Designing a minibinder for an Mrr domain protein

The target is a type IV restriction endonuclease Mrr domain-containing protein from the Parcubacteria group. Its sequence, which may cover just one domain, is: MRESTKNKEAETPRELPEKYEARFQDILNSIPEKERAGALGADELKSIKSGLLEKYKGLEQEIEFVFSEIEQLRDQERIGKLKEYERQGTITGGGEEEIRGIKLNLTESFFLQSAYILANKEDEDYLKGLLDLTDQIAWRLGEIKTWRAIRKGMLGEVALYRLLEKQGFSPKMPHPREDANLHIDMWGADKKSGNKLIAQVKHTAFAQKPQFFQTEEELAAWMEETTKRFKAEGNEAGETRFAELSAKLKTDFGEMEKYCLDISDDAKPIVIIFPEGSLDPYTGELKEEHFKDFKIELD

The binding site is mostly helical, with adjoining loops, and mixes charged side chains with hydrophobic patches. The minibinder has 73 residues and meets it with two helices joined by a loop.

Starting design: MTEEEKKKIKKEMSELFEDFEARRQKFYDKAYKKIFDKGDSSSPKDLIEAFSYFHKSYDDFFKEFDKLKKILE

Modelled complex:
Amino acid sequence: MRESTKNKEAETPRELPEKYEARFQDILNSIPEKERAGALGADELKSIKSGLLEKYKGLEQEIEFVFSEIEQLRDQERIGKLKEYERQGTITGGGEEEIRGIKLNLTESFFLQSAYILANKEDEDYLKGLLDLTDQIAWRLGEIKTWRAIRKGMLGEVALYRLLEKQGFSPKMPHPREDANLHIDMWGADKKSGNKLIAQVKHTAFAQKPQFFQTEEELAAWMEETTKRFKAEGNEAGETRFAELSAKLKTDFGEMEKYCLDISDDAKPIVIIFPEGSLDPYTGELKEEHFKDFKIELD
Amino acid sequence: MTEEEKKKIKKEMSELFEDFEARRQKFYDKAYKKIFDKGDSSSPKDLIEAFSYFHKSYDDFFKEFDKLKKILE
């Protein structure tokens, strides 16, 4: 067996925790090693899942979680190909429906997995076992970098829910069409005032502290400040990567503003940025040293 | 393949997608209060049912969609 090029230079995943090793090893062993997730065929995937569900009546939740992961990894590869064909002008008939169906499934899987993590947030040892298993599976399929990016997003989603709850909001995950089309990660309503928000969250190495933005001006100021920092450090790669994030955030915030106006709901669009290291990597718990003075105040 | 035949296949693909989207919306409306509205109070049973439905729904859609796509190629 040789390491996939998609795993090249990636840190190897942690071993399964001893407490959960016996429980999860058979799931892991059932997943064949592949160069990429797309090499695992649909019929093969269905057969493996069905066999595991038949054999392990007590592990249905974990099997469903990790097979959702595998589908997402296959979907990311598939949508990447379709977007390339679209750029080249070679996308075939039905390509629009295909992209929309994949995006819908990716979004639904993301929110369902996030809800599952949130429902188990008090059992850190369990979540560590489960999520270490998902990393091991992604490694077997040559997809660890893609999966870590997805996990990082889910961690941000869970943490946003927890933050809003802690600060007196009633958080609500959006309908997947709202995220797939409008880039909305969360609804919230202030329990005291009834004031509403729609939020996009980013969990990123580019921020040094938690950030909250409710205007384009605030967002632009942070972008300018962060760009100046990369330039001062001589970090051209970081500057380029941040420019890509900045362009996407500006577009998404503008679309959220338009949506709020269109629905006439008086909801306020916001952006929340969580720096890497500010969150418990398994539960999404907000680390006190980063959040003790951080407050969401709509106005 | 004639242009009329291609047009018919593309129409079938669009109808298949519309049915897929409508069925997931119907399930989502029933399940929403149990899962996404409840957040950390969602039950394991409801989460398993939702995973299982989404996987099957997606599989069924793409199984038929891919057949039609191959005809166009």

The binder's first helix runs past target residues R100, N105 and E108 and the stretch from K172 to R177. Its second helix lies along target residues Q61, E64, D75 and R78, and both helices reach the target's L112.

All structures and outcomes here come from computer prediction, not from experiment. Each variant carries one edit and is compared with the template, the best design so far, which at first is the starting design.

What does P44S do, near the beginning of the binder's second helix? Predicted affinity is much lower, and the template stays. Proline only grazes the target's Q61, while serine holds no lasting contact and the binder adopts a different pose. So faint a contact hardly explains the loss. Proline's ring restricts the backbone, and it may help set the angle at which this helix leaves the loop.

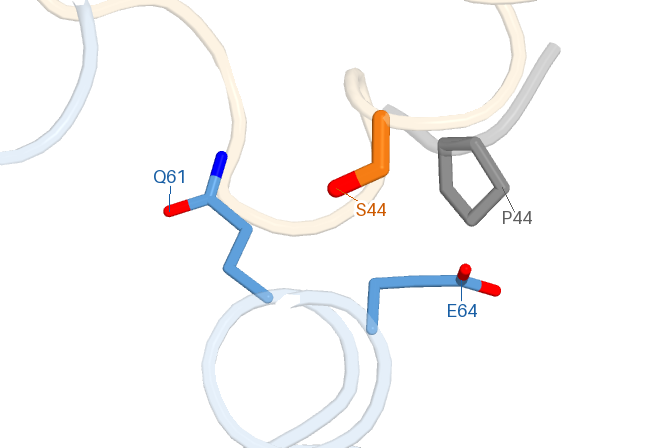
P44S near target Q61 and E64, with the old binder laid onto the new pose, the old side chain in gray, the new one in orange and target residues in blue. These views use one predicted model apiece and draw its polar contacts as dashes; some don't hold up in repeat predictions, and the text doesn't count them.

How does P44N fare at the same position? It is predicted to weaken binding greatly, so proline remains. Where the template brushes the target's Q61, this variant cannot be placed reliably on the target at all. Asparagine and serine both lack proline's rigidity, which supports a structural role for this position.

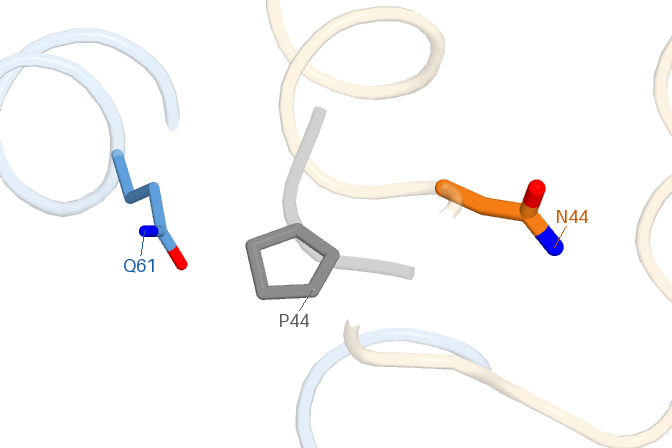
P44N near target Q61, with the variant laid onto the earlier design's pose.

What follows from Q25F in the first helix? Predicted affinity is higher, and this variant becomes the template. Glutamine forms hydrogen bonds with the target's H175 and R177. Phenylalanine gives up those bonds but rests against both residues and also reaches L104. Nearby, the binder's F17, R24 and Y28 gain packing with target G101, L104 and E108, respectively, although binder K69 loses some with target E98. A broad nonpolar ring seems to fill this patch better than a polar amide.

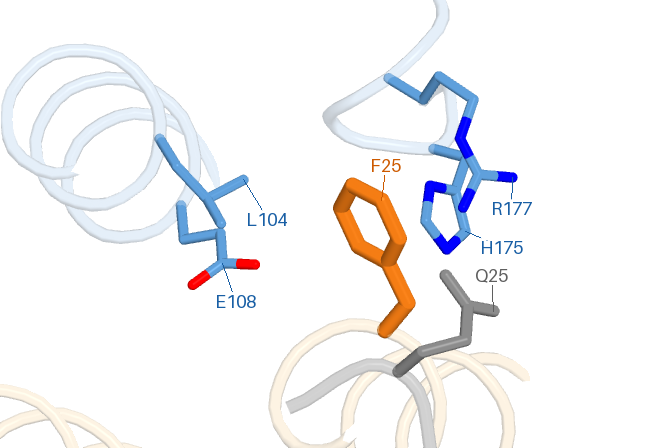
Q25F with target L104, E108, H175 and R177.

What is the effect of S42K in the binder's loop? The predicted effect is negative, and the edit is dropped. Serine lightly touches the target's A119, whereas lysine finds no stable partner. Binder P44 gains contact with target Q61, but binder D40 loses its salt bridge to target K121. The added positive charge may disturb that neighboring pair.

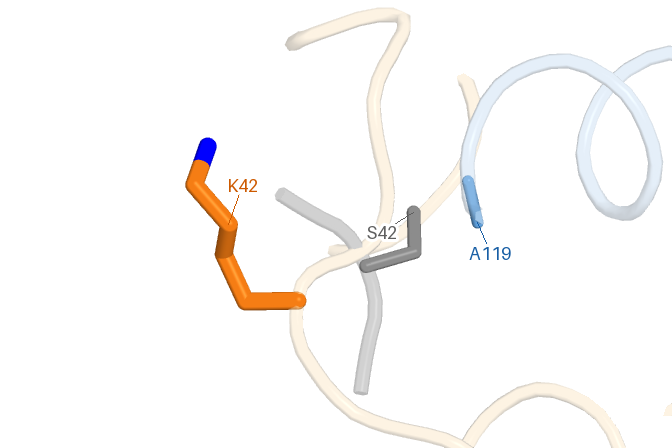
S42K beside target A119.

How does the design respond to F17K in the first helix? Predicted affinity falls sharply, so F17 stays. The phenylalanine lies against the target's E97, R100 and G101, and with lysine the complex has no dependable modelled arrangement. Glycine leaves a hollow on a helix surface, which a flat ring probably covers better than a flexible, charged chain can.

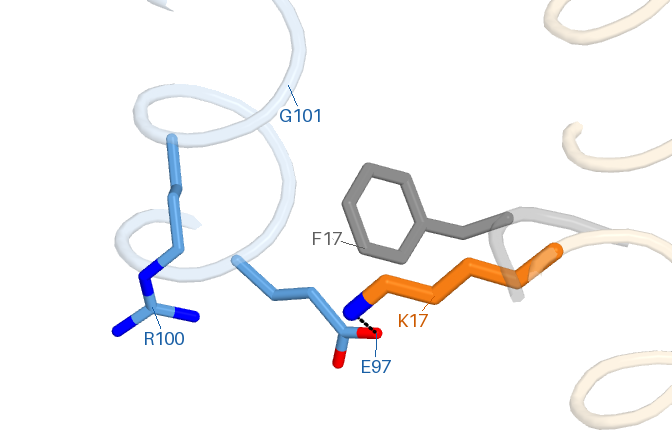
F17K with target E97, R100 and G101.

What happens with R24K, which keeps the positive charge at this first-helix position? Binding is predicted to be much weaker, and arginine is retained. Arginine sits against the target's L104 and E108, donates a hydrogen bond to N105 and forms a salt bridge with E108. Lysine preserves only the salt bridge, and binder Y28 also loses its bond to the backbone of target P174. Charge alone appears insufficient here: arginine's wide, flat end can engage several neighbors at once.

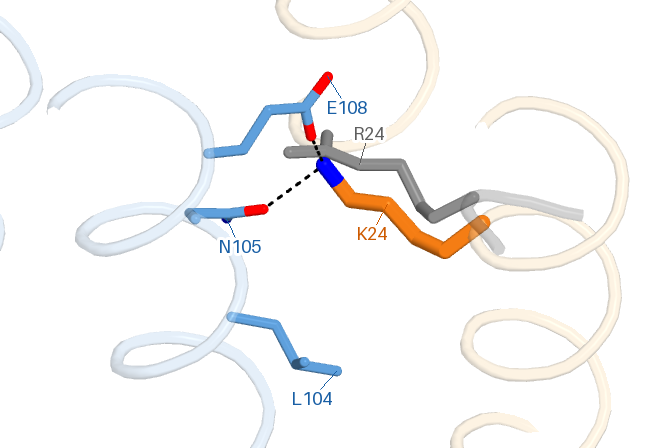
R24K with target L104, N105 and E108.

What comes of Y28F, which removes a hydroxyl one turn along the helix? Predicted affinity is lower, so the template keeps tyrosine. The ring still lies against the target's H175 and P176, but the hydrogen bond to the P174 backbone and the contact with E108 disappear. The hydroxyl likely helps fasten the ring to this target loop.

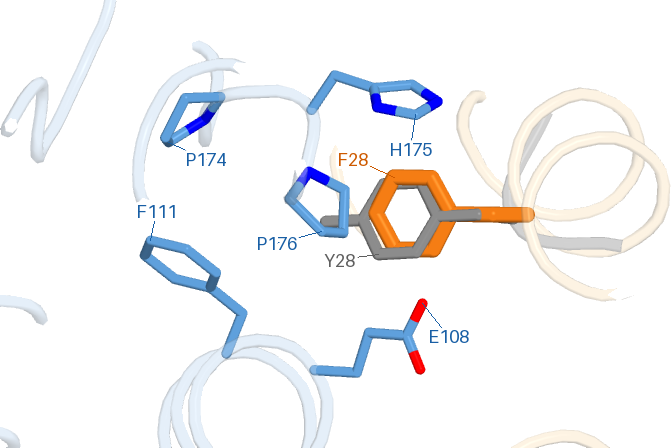
Y28F with target E108, F111, P174, H175 and P176.

How does F51R, in the second helix, turn out? The predicted effect is strongly negative, and the edit is discarded. Phenylalanine nestles among the target's E64, F65, S68, L112, Q113 and Y116. The variant yields no trustworthy placement, so arginine's contacts are unknown. Even with E64 nearby, a pocket lined partly by leucine and aromatic rings is probably a costly place to bury a charge.

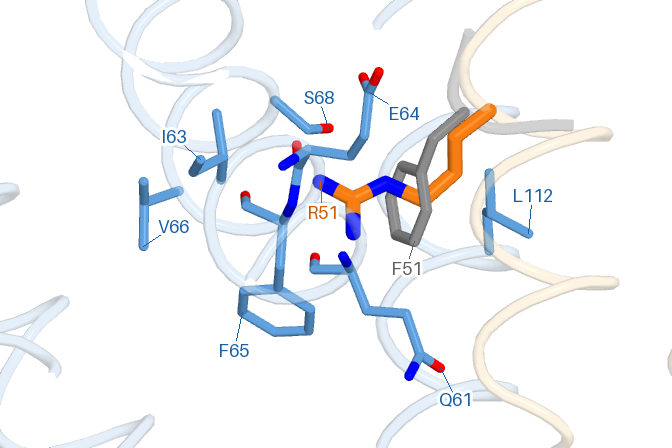
F51R among target residues including E64, F65, S68 and L112, with the variant laid onto the earlier design's pose.

What does F25I do, exchanging a ring for a branched hydrophobic chain? It is predicted to weaken binding, so F25 is carried forward. Isoleucine still meets the target's H175 and R177 but misses L104, and a new salt bridge from binder E21 to target R177 does not make up the difference. Since glutamine also misses L104, phenylalanine's advantage may lie in spanning the whole patch.

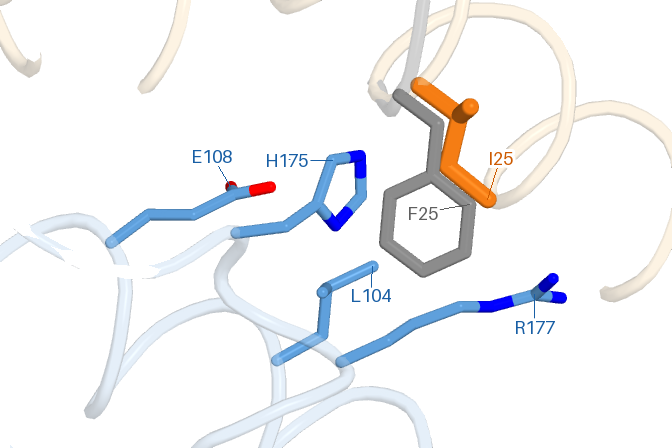
F25I with target L104, E108, H175 and R177.

What is the result of R24M, a long but uncharged replacement? Predicted affinity is far lower, and the template is unchanged. Methionine maintains none of arginine's contacts with the target's L104, N105 and E108. Together with the lysine variant, this suggests that the position needs arginine's shape and hydrogen bonding along with its charge.

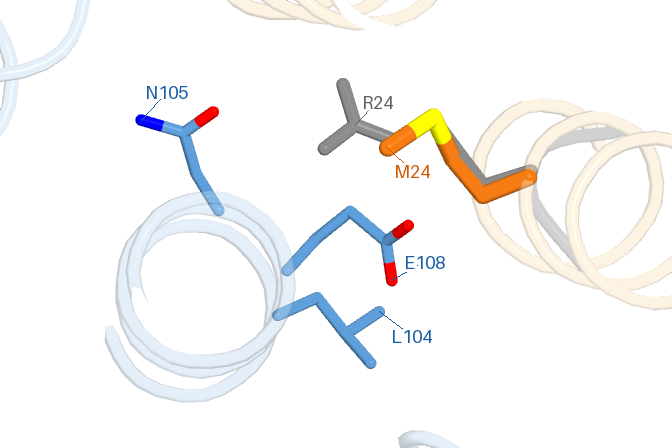
R24M with target L104, N105 and E108.

How does F20L affect the first helix's interface? The predicted effect is large and negative, so F20 remains. Phenylalanine only skims the target's G101 and L104, and leucine makes no persistent contact, so direct contacts explain little. However, binder R24 and Y28 lose their hydrogen bonds to target N105 and P174, even as new polar contacts form elsewhere. The ring may brace the residues that do the binding.

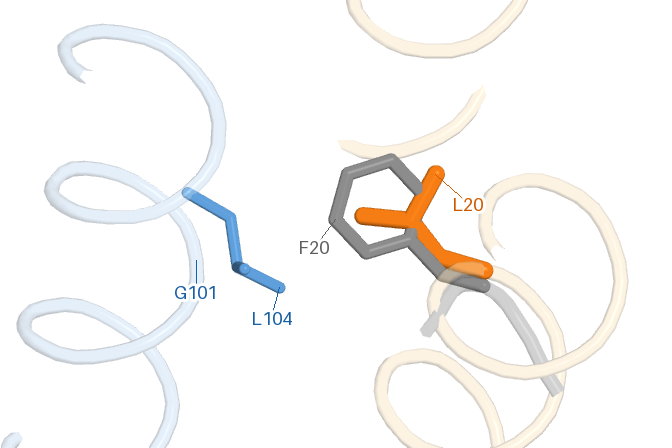
F20L near target G101 and L104.

What happens with H55K in the second helix? It is predicted to weaken binding substantially and is not kept. Histidine forms hydrogen bonds with the target's K49, E64 and the S68 backbone, and leans against F67. Lysine trades these for a salt bridge with target E71, while binder Y28 loses its bond to target P174. A long, positive side chain may sit poorly beside the positive K49.

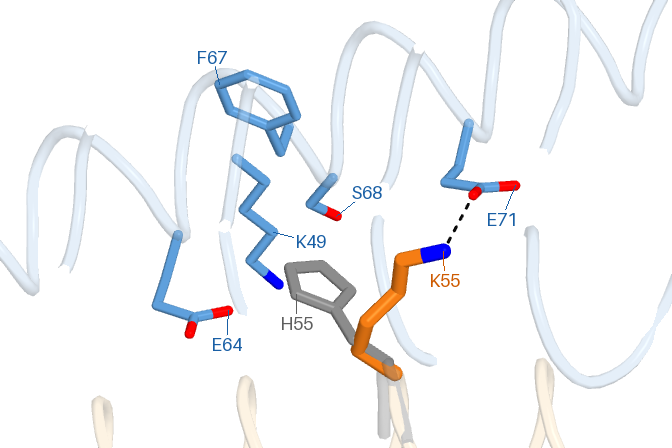
H55K with target K49, E64, F67, S68 and E71.

What follows from Y32T, late in the first helix? Predicted affinity drops steeply, and tyrosine stays. Tyrosine lies along the target's K172 and forms a hydrogen bond with the M173 backbone, whereas threonine merely brushes L112. Binder I35 and F36 also lose contact with target L112. Threonine has a hydroxyl too, but it is presumably too short to deliver it to the same spot.

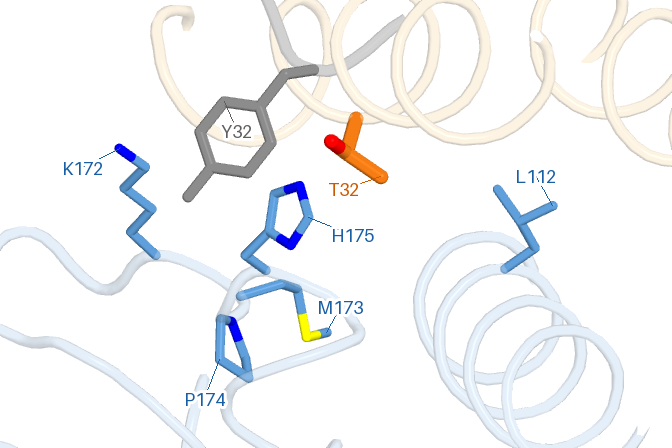
Y32T with target L112 and K172 through H175.

How does H55S fare, with its small polar side chain? It is predicted to strengthen binding, and the variant becomes the template. Serine keeps the hydrogen bond to the target's K49 while shedding histidine's contacts with E64, F67 and S68. Elsewhere, binder P44 and K69 gain packing with target Q61 and E98, and binder Y32 loses it with target K172. The contacts do not fully explain the gain. Given the lysine result, a compact, neutral partner for K49 may let the helix settle more comfortably.

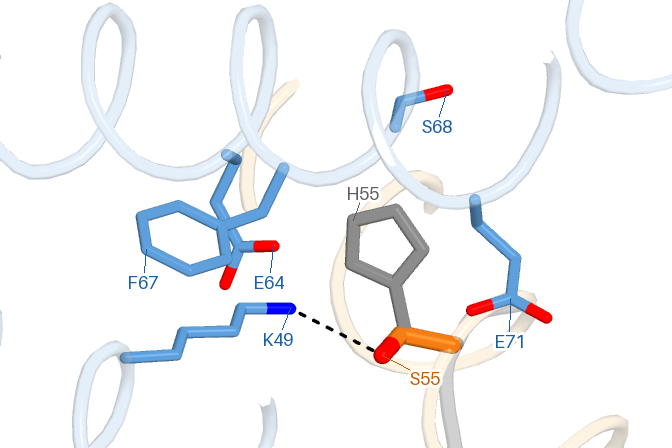
H55S with target K49, E64, F67, S68 and E71.

The best design overall carries Q25F and H55S. Its predicted affinity is much higher than the starting design's, and its interface is modelled with confidence.

Final design: MTEEEKKKIKKEMSELFEDFEARRFKFYDKAYKKIFDKGDSSSPKDLIEAFSYFSKSYDDFFKEFDKLKKILE

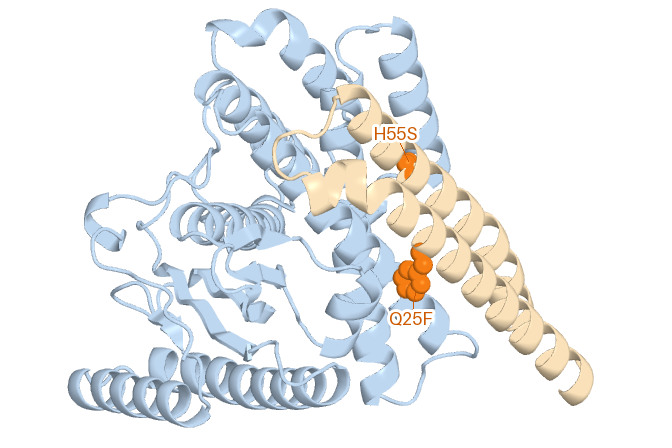
The whole final complex, with the target pale blue, the binder pale orange and the side chains changed by Q25F and H55S as orange spheres.

For this target, the predictions favor a binder with phenylalanine at 17 over target G101, at 25 between target L104 and the H175 loop, and at 51 in the pocket around target F65 and L112. They favor arginine at binder position 24 for target N105 and E108, tyrosines at 28 and 32 whose hydroxyls reach the target backbone, and a small, neutral hydrogen-bonding residue at 55 beside target K49. The binder's F20 and P44 are worth keeping despite their faint contacts, probably as structural supports. The predictions argue against positive charges at binder positions 17, 42, 51 and 55, and against seemingly conservative edits that sacrifice the reach or hydrogen bonds of the first helix's anchoring residues.